# Substitutions in a nanobody against a bacterial nucleotidyltransferase

The target is a bacterial nucleotidyltransferase, or possibly one domain of it: MNDPDIRWMQRCKHFNQAFAQLKAAVELAEQRPLSKLEGQGLIQAFEYTHELAWKTLKDFLENRGVQNIYGSKDATRIAFRTGLIKNGEIWMDMIVSRNLTSHTYNEATAAQITSAILGAYFTEFAMLRAKLESLRQEESS

The starting nanobody is: QLQLVESGGGLVQAGGSMRLSCAASRNIKNYIMGWHRQAPGKQRELVAKIGYDSTEYADSVKGRFTISRDNTKNTVYLQMNSLKVEDTAVYYCAAKYYFSADPYWGQGTQVTVSS

In silico complex, binder last:
């Protein structure tokens, strides 16, 4: 009777909410060029979605008995080795991109981060969302 | 590992055209794809690159060369028009992620422009 209380499933709900906000921003960018303010919003949605993604992966792995997961790099590497994500190099690229967003960055860097979100990162989050839903259904059956 | 195989090089007269192709061993949607070239005794230089929403060209080829991609065929092209003897080089296909890791490189294809 604890499925709604399982930590990775609760965090997965927050990841799904963040992903929906990111998806809305991505869909807007596919219709027209983003304003500067909208581009900042897209990057912020990426930051939040990435944080929840790797923390959900960490929670899932800990639920499966994995220990000593220290930060996003560890969670990412183990998730790749165990098949939770298939494109480990893109997820490592996200970590570099996320670090750039932690500090002041110029317009050229912001444009590059935006291009990476639209071209590479959004698809990876969509694949993770589908994988986590499949895993949630296996736990319920 | 991503593998890149260039084709389409050869001998062409100045003023002529040539199209290079780069076949990738897996999906290229997520990469910045590019063409670089290296003439004898020179350093490898960027010719063109194509990301999600942008292209970039070296000044020496603007208006003459066009990079394009077909993600469904995992293939990148370089259309080269109005070729000059100075375009003679080995042309390399490259793929990289946006912020991390060195590029993956093809073996290269020779382009020789005769006067």

The site lies on target helices and centres on two stretches, Glu89 to Leu100 and Gln112 to Tyr121. It mixes acidic side chains, Glu89 and Asp93, with nonpolar ones such as Ile90, Val96 and Ile113. The nanobody's CDR3 loop gathers around Asp93, while CDR1 and CDR2 touch the surface alongside.

Residues are numbered sequentially along each chain, not by an antibody scheme. All structures and binding outcomes here are computed, not measured. Each mutant is compared with the parent sequence, meaning the best design up to that point.

## Asn30 to Tyr

Changing Asn30 to Tyr in CDR1 gives a better predicted binder. Both side chains rest against the target's Ile90 and Ala120, but tyrosine also reaches Thr123. The ring probably covers this largely nonpolar patch better than a small polar amide does. The substitution is carried forward.

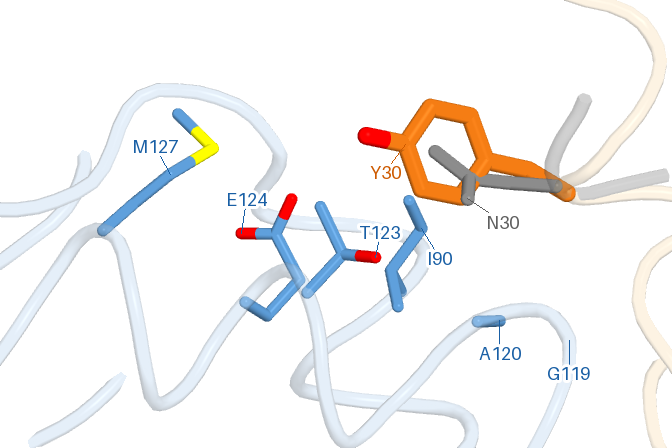
Asn30 to Tyr, with the old side chain in gray, the new one in orange, and target residues including Ile90, Ala120 and Thr123 in blue. Throughout, dashed lines are the polar contacts of just the one model drawn; the discussion ignores those that don't recur across predictions.

## Gly51 to Ser and Ser100 to Leu

The mutant combining Gly51 to Ser with Ser100 to Leu comes out ahead in the prediction. Ser51 only grazes the target's Ser115. The binder's Leu100 keeps the backbone hydrogen bond to target Asp93 and adds packing against Glu89, Met92 and Asp93. That packing looks the likelier source of the gain, though neither change is tested alone. Both join the parent sequence.

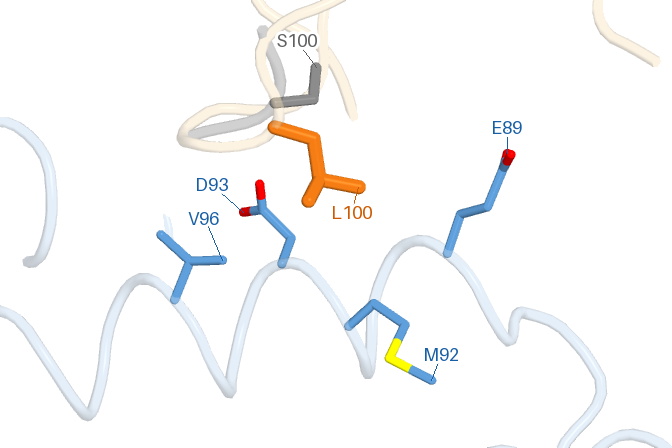
Ser100 to Leu beside the target's Glu89, Met92, Asp93 and Val96.

## Tyr97 to Leu

Tyr97 to Leu in CDR3 is predicted to be harmless, ranking about level with the parent sequence. Leucine still lies against target Glu89 and Asp93, but gives up Ile90 and the hydrogen bond to Glu89. Glu89 also loses touch with binder Leu100 and gains a hydrogen bond from binder Tyr31, which may compensate. With no clear gain, Tyr97 stays.

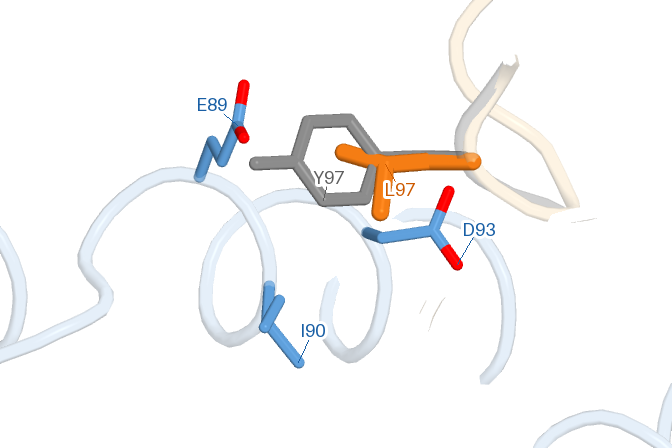
Tyr97 to Leu with the target's Glu89, Ile90 and Asp93.

## Lys29 to Arg and Phe99 to Tyr

Together, Lys29 to Arg and Phe99 to Tyr make a far poorer predicted binder. Phe99 nestles among the target's Asp93, Val96, Ser97, Leu100, Gln112 and Ile113. Tyrosine retains only the Gln112 contact and the backbone bond to Asp93.

Arg29 trades lysine's hydrogen bond to target Thr123 for bonds to the backbone of Ala29 and Glu30, and the whole nanobody shifts. The extra hydroxyl may fit poorly in Phe99's pocket, but either substitution could drive the move. Neither is kept.

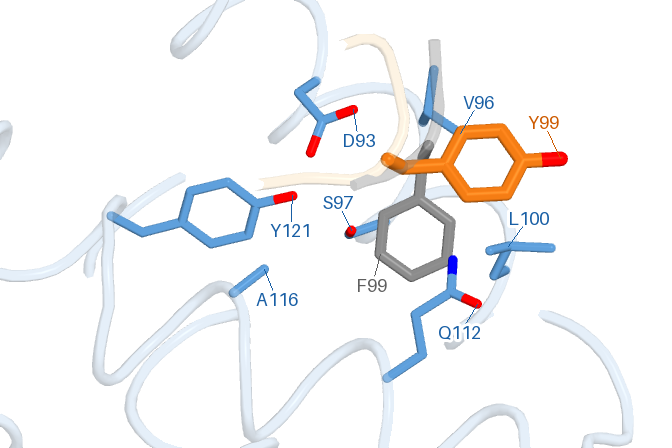
Phe99 to Tyr among target residues including Asp93, Val96, Leu100 and Gln112.

## Tyr97 to Gly

On its own, Tyr97 to Gly is predicted to be very harmful. Glycine merely brushes target Asp93 and loses Glu89 and Ile90, and the binder's Leu100 also parts from Glu89. Since leucine is tolerated here, the missing bulk, perhaps with added loop flexibility, seems to matter more than the missing hydroxyl. The parent sequence stands.

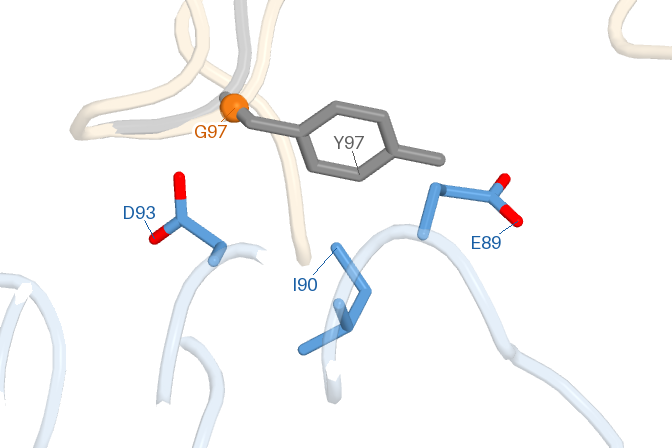
Tyr97 to Gly beside the target's Glu89, Ile90 and Asp93.

## Tyr52 to Asp and Leu100 to Ile

With Tyr52 to Asp and Leu100 to Ile, the mutant falls far behind in the prediction and is dropped. In the parent sequence, Tyr52 in CDR2 covers target Ser115, Leu118 and Gly119, a patch that may suit a short, charged side chain poorly. Isoleucine also branches closer to the backbone than leucine. The mutant cannot be placed reliably on the target, however, so its contacts offer no explanation.

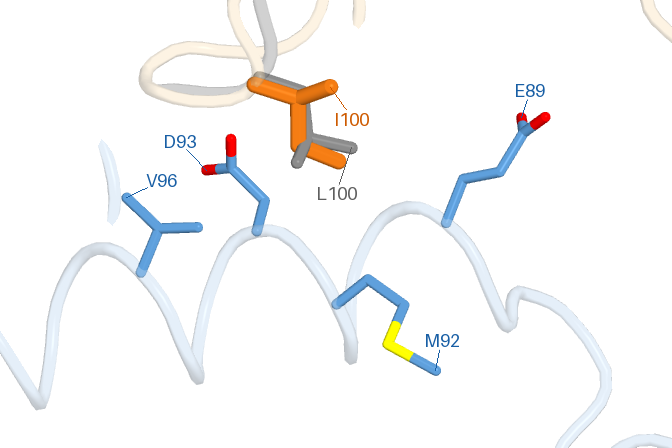
Leu100 to Ile with the target's Glu89, Met92, Asp93 and Val96.

## Arg26 to Lys and Tyr30 to Val

Pairing Arg26 to Lys with Tyr30 to Val is predicted to be helpful. Arg26 only skims target Glu89, and lysine makes no lasting contact. Valine holds on to target Ile90 and Ala120, but tyrosine's hydrogen bond to Glu124 goes, as does the one from binder Lys29 to Thr123. A compact nonpolar group may be enough here, although the contacts do not explain the improvement. Both substitutions are carried forward.

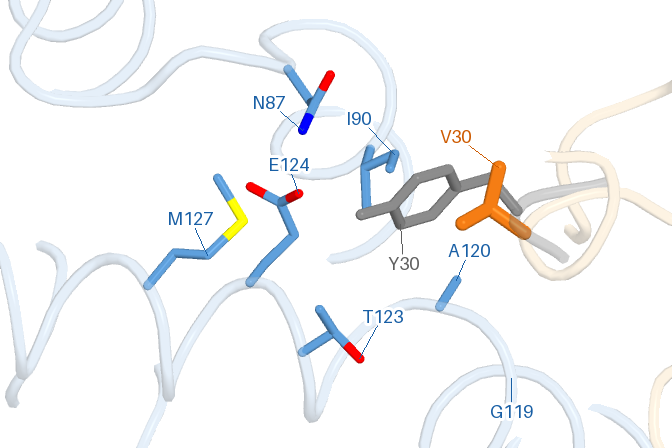
Tyr30 to Val near target residues including Ile90, Ala120, Thr123 and Glu124.

## Ser51 to Gly and Tyr97 to Gly

Ser51 to Gly plus Tyr97 to Gly yields a much poorer predicted binder. Position 51 loses just a glancing contact with target Ser115, while position 97 loses Glu89 and hardly reaches Ile90 or Asp93. New contacts from CDR1 do not make up the difference. Gly97 alone was already very costly, so this discarded mutant says little about Ser51.

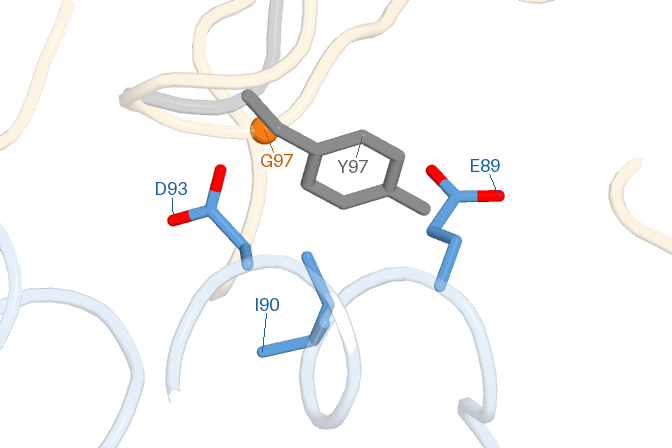
Tyr97 to Gly facing the target's Glu89, Ile90 and Asp93.

## Phe99 to Asn and Leu100 to Arg

The prediction puts Phe99 to Asn with Leu100 to Arg far behind the parent sequence. Asn99 forms hydrogen bonds with target Asp93, Ser97, Gln112 and Tyr121, but no longer touches the target's Leu100 or Ile113. Arg100 swaps leucine's packing and backbone bond for a salt bridge to target Glu89, which loses its bond to binder Tyr104.

Polar groups must shed water to pair up, so these new bonds may not repay the lost nonpolar contact. Both substitutions are left behind.

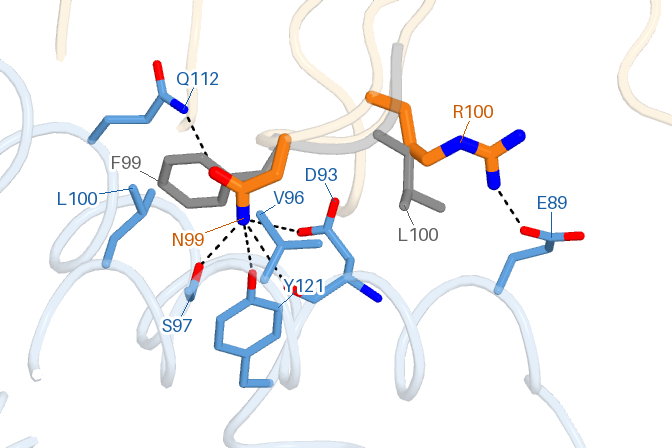
Phe99 to Asn and Leu100 to Arg with target residues including Glu89, Asp93, Ser97 and Gln112.

## Val30 to Ile and Tyr97 to Trp

Val30 to Ile alongside Tyr97 to Trp makes a poorer predicted binder. Isoleucine touches the same target residues as valine. Tryptophan lies against target Glu89 and Ile90 but loses Asp93, and neither it nor binder Tyr104 hydrogen bonds to Glu89. The larger ring may fit awkwardly, though its effect is not isolated. The parent sequence is unchanged.

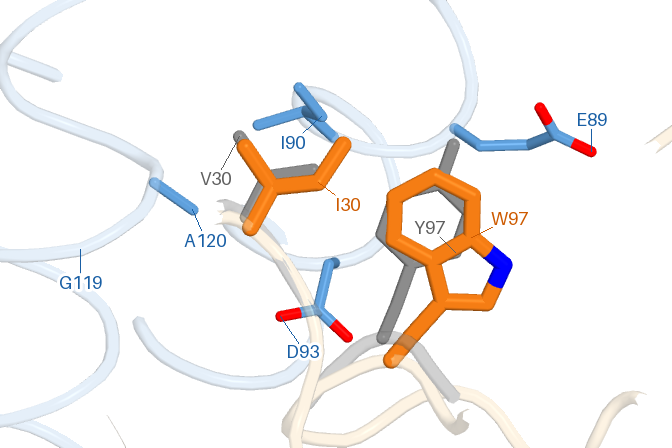
Tyr97 to Trp and Val30 to Ile near the target's Glu89, Ile90, Asp93 and Ala120.

## Tyr98 to Phe and Leu100 to Arg

Combining Tyr98 to Phe and Leu100 to Arg is predicted to be very harmful. Phenylalanine preserves tyrosine's backbone bonds to target Asp93 and Gln112 and its packing against Ser115 and Ala116. Arg100 again forms a salt bridge with target Glu89, which now loses its hydrogen bonds to binder Tyr97 and Tyr104. Arginine may be displacing useful partners, but a role for the Tyr98 hydroxyl cannot be excluded. Neither change is kept.

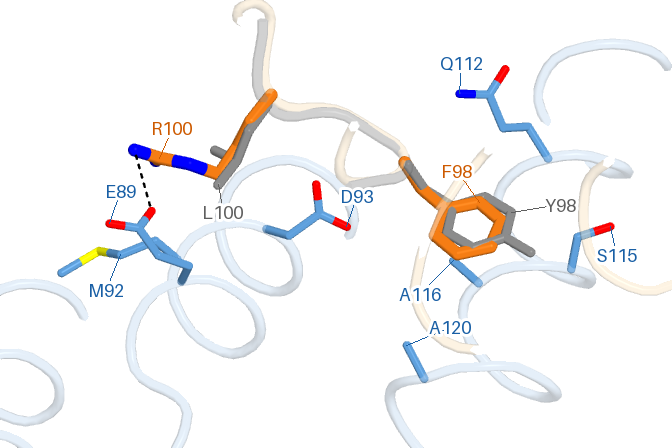
Tyr98 to Phe and Leu100 to Arg with target residues including Glu89, Asp93, Gln112 and Ala116.

## Tyr52 to Val and Tyr98 to Trp

The mutant carrying Tyr52 to Val and Tyr98 to Trp comes out far behind in the prediction. The nanobody settles in a different position, with Val52 on target Thr114 and Trp98 against Glu89, Ile90, Asp93 and Ala120. Position 98 loses its backbone bonds, and binder Val30 leaves its usual patch. Shrinking one side chain while enlarging another seems to upset the fit, and the pair is dropped.

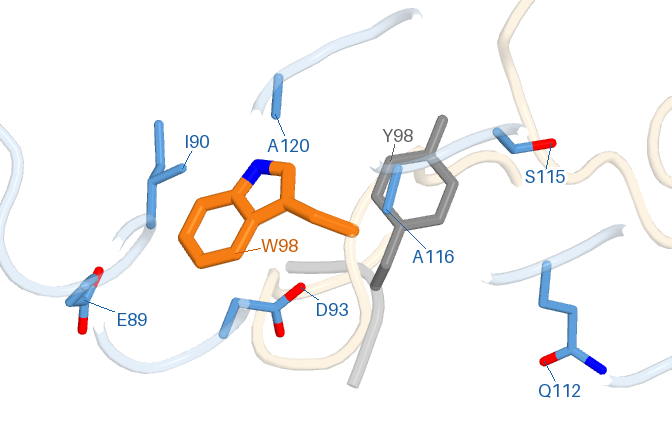
Tyr98 to Trp among target residues including Ile90, Asp93, Gln112 and Ala120.

## Tyr98 to Pro and Leu100 to Ser

Tyr98 to Pro with Leu100 to Ser is a far poorer predicted binder. Proline touches target Asp93 and Ala116 but makes neither of tyrosine's backbone bonds, plausibly because it lacks an amide hydrogen and constrains the loop. Ser100 keeps its backbone bond to Asp93 but loses leucine's packing. Both losses may contribute, and the parent sequence stays.

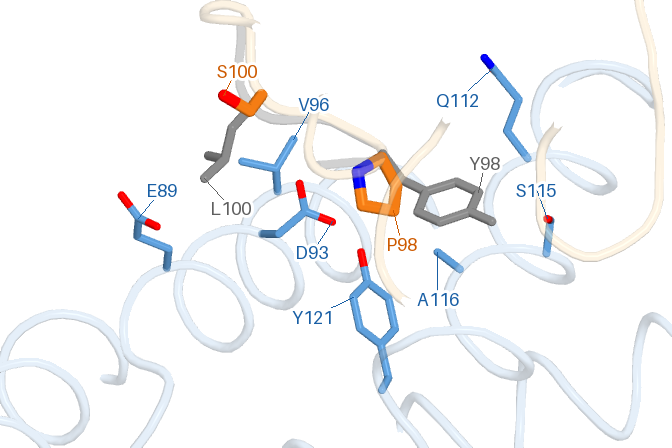
Tyr98 to Pro and Leu100 to Ser beside target residues including Glu89, Asp93, Gln112 and Ala116.

## Val30 to Leu and Tyr52 to Trp

Making Val30 to Leu and Tyr52 to Trp together is predicted to be strongly harmful. Leucine still meets target Ile90 and Ala120, and tryptophan keeps Leu118 and Gly119, losing only Ser115. So small a change in contacts does not explain so large a drop. Neither substitution goes forward.

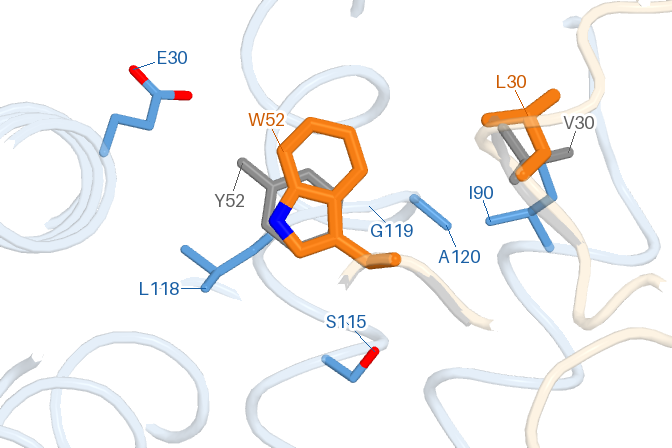
Tyr52 to Trp and Val30 to Leu with target residues including Ile90, Ser115, Leu118 and Ala120.

## Tyr98 to Glu

Tyr98 to Glu alone leaves the mutant far behind in the prediction, with no dependable placement on the target. It would put a negative charge near target Asp93 and remove the ring that covers Ser115 and Ala116. Either could account for the loss. Tyr98 is retained.

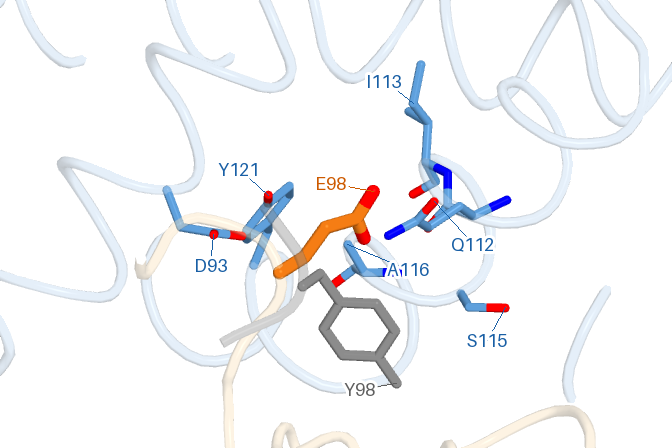
Tyr98 to Glu, laid onto the parent sequence's pose, near target residues including Asp93, Gln112, Ser115 and Ala116.

## What this target wants from a binder

The best design overall is the mutant that introduced Arg26 to Lys and Tyr30 to Val: QLQLVESGGGLVQAGGSMRLSCAASKNIKVYIMGWHRQAPGKQRELVAKISYDSTEYADSVKGRFTISRDNTKNTVYLQMNSLKVEDTAVYYCAAKYYFLADPYWGQGTQVTVSS

It differs from the start at Lys26, Val30, Ser51 and Leu100. It is a far better predicted binder, and its interface is modelled with confidence.

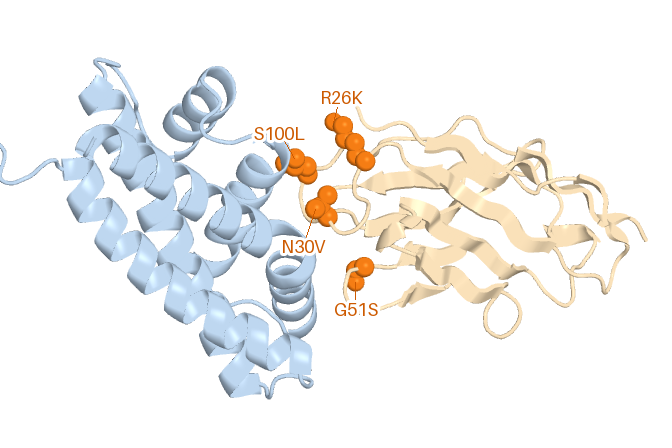
The final complex, with the target in pale blue, the binder in pale orange and side chains that differ from the start as orange spheres.

The predictions favor an interface carried by binder positions 97 to 100, with backbone hydrogen bonds to target Asp93 and Gln112 surrounded by aromatic and nonpolar packing. Position 97 needs substance, either tyrosine or leucine. Tyrosine at 98, phenylalanine at 99 and leucine at 100 are the best of those tried, and Tyr104 adds a hydrogen bond to target Glu89.

At the edges, the predictions favor valine at binder position 30, over target Ile90 and Ala120, and tyrosine at 52, over Leu118 and Gly119. Lys26 and Ser51 make little or no contact, and their own contributions are unresolved.

The clearest things to avoid are glycine at 97 and glutamate at 98, each tested alone. Paired substitutions also argue, less directly, against polar groups at 99, arginine at 100, proline at 98 and tryptophan in place of the tyrosines at 52, 97 or 98. Despite the site's acidic residues, the predictions favor close packing and intact backbone bonds over added salt bridges.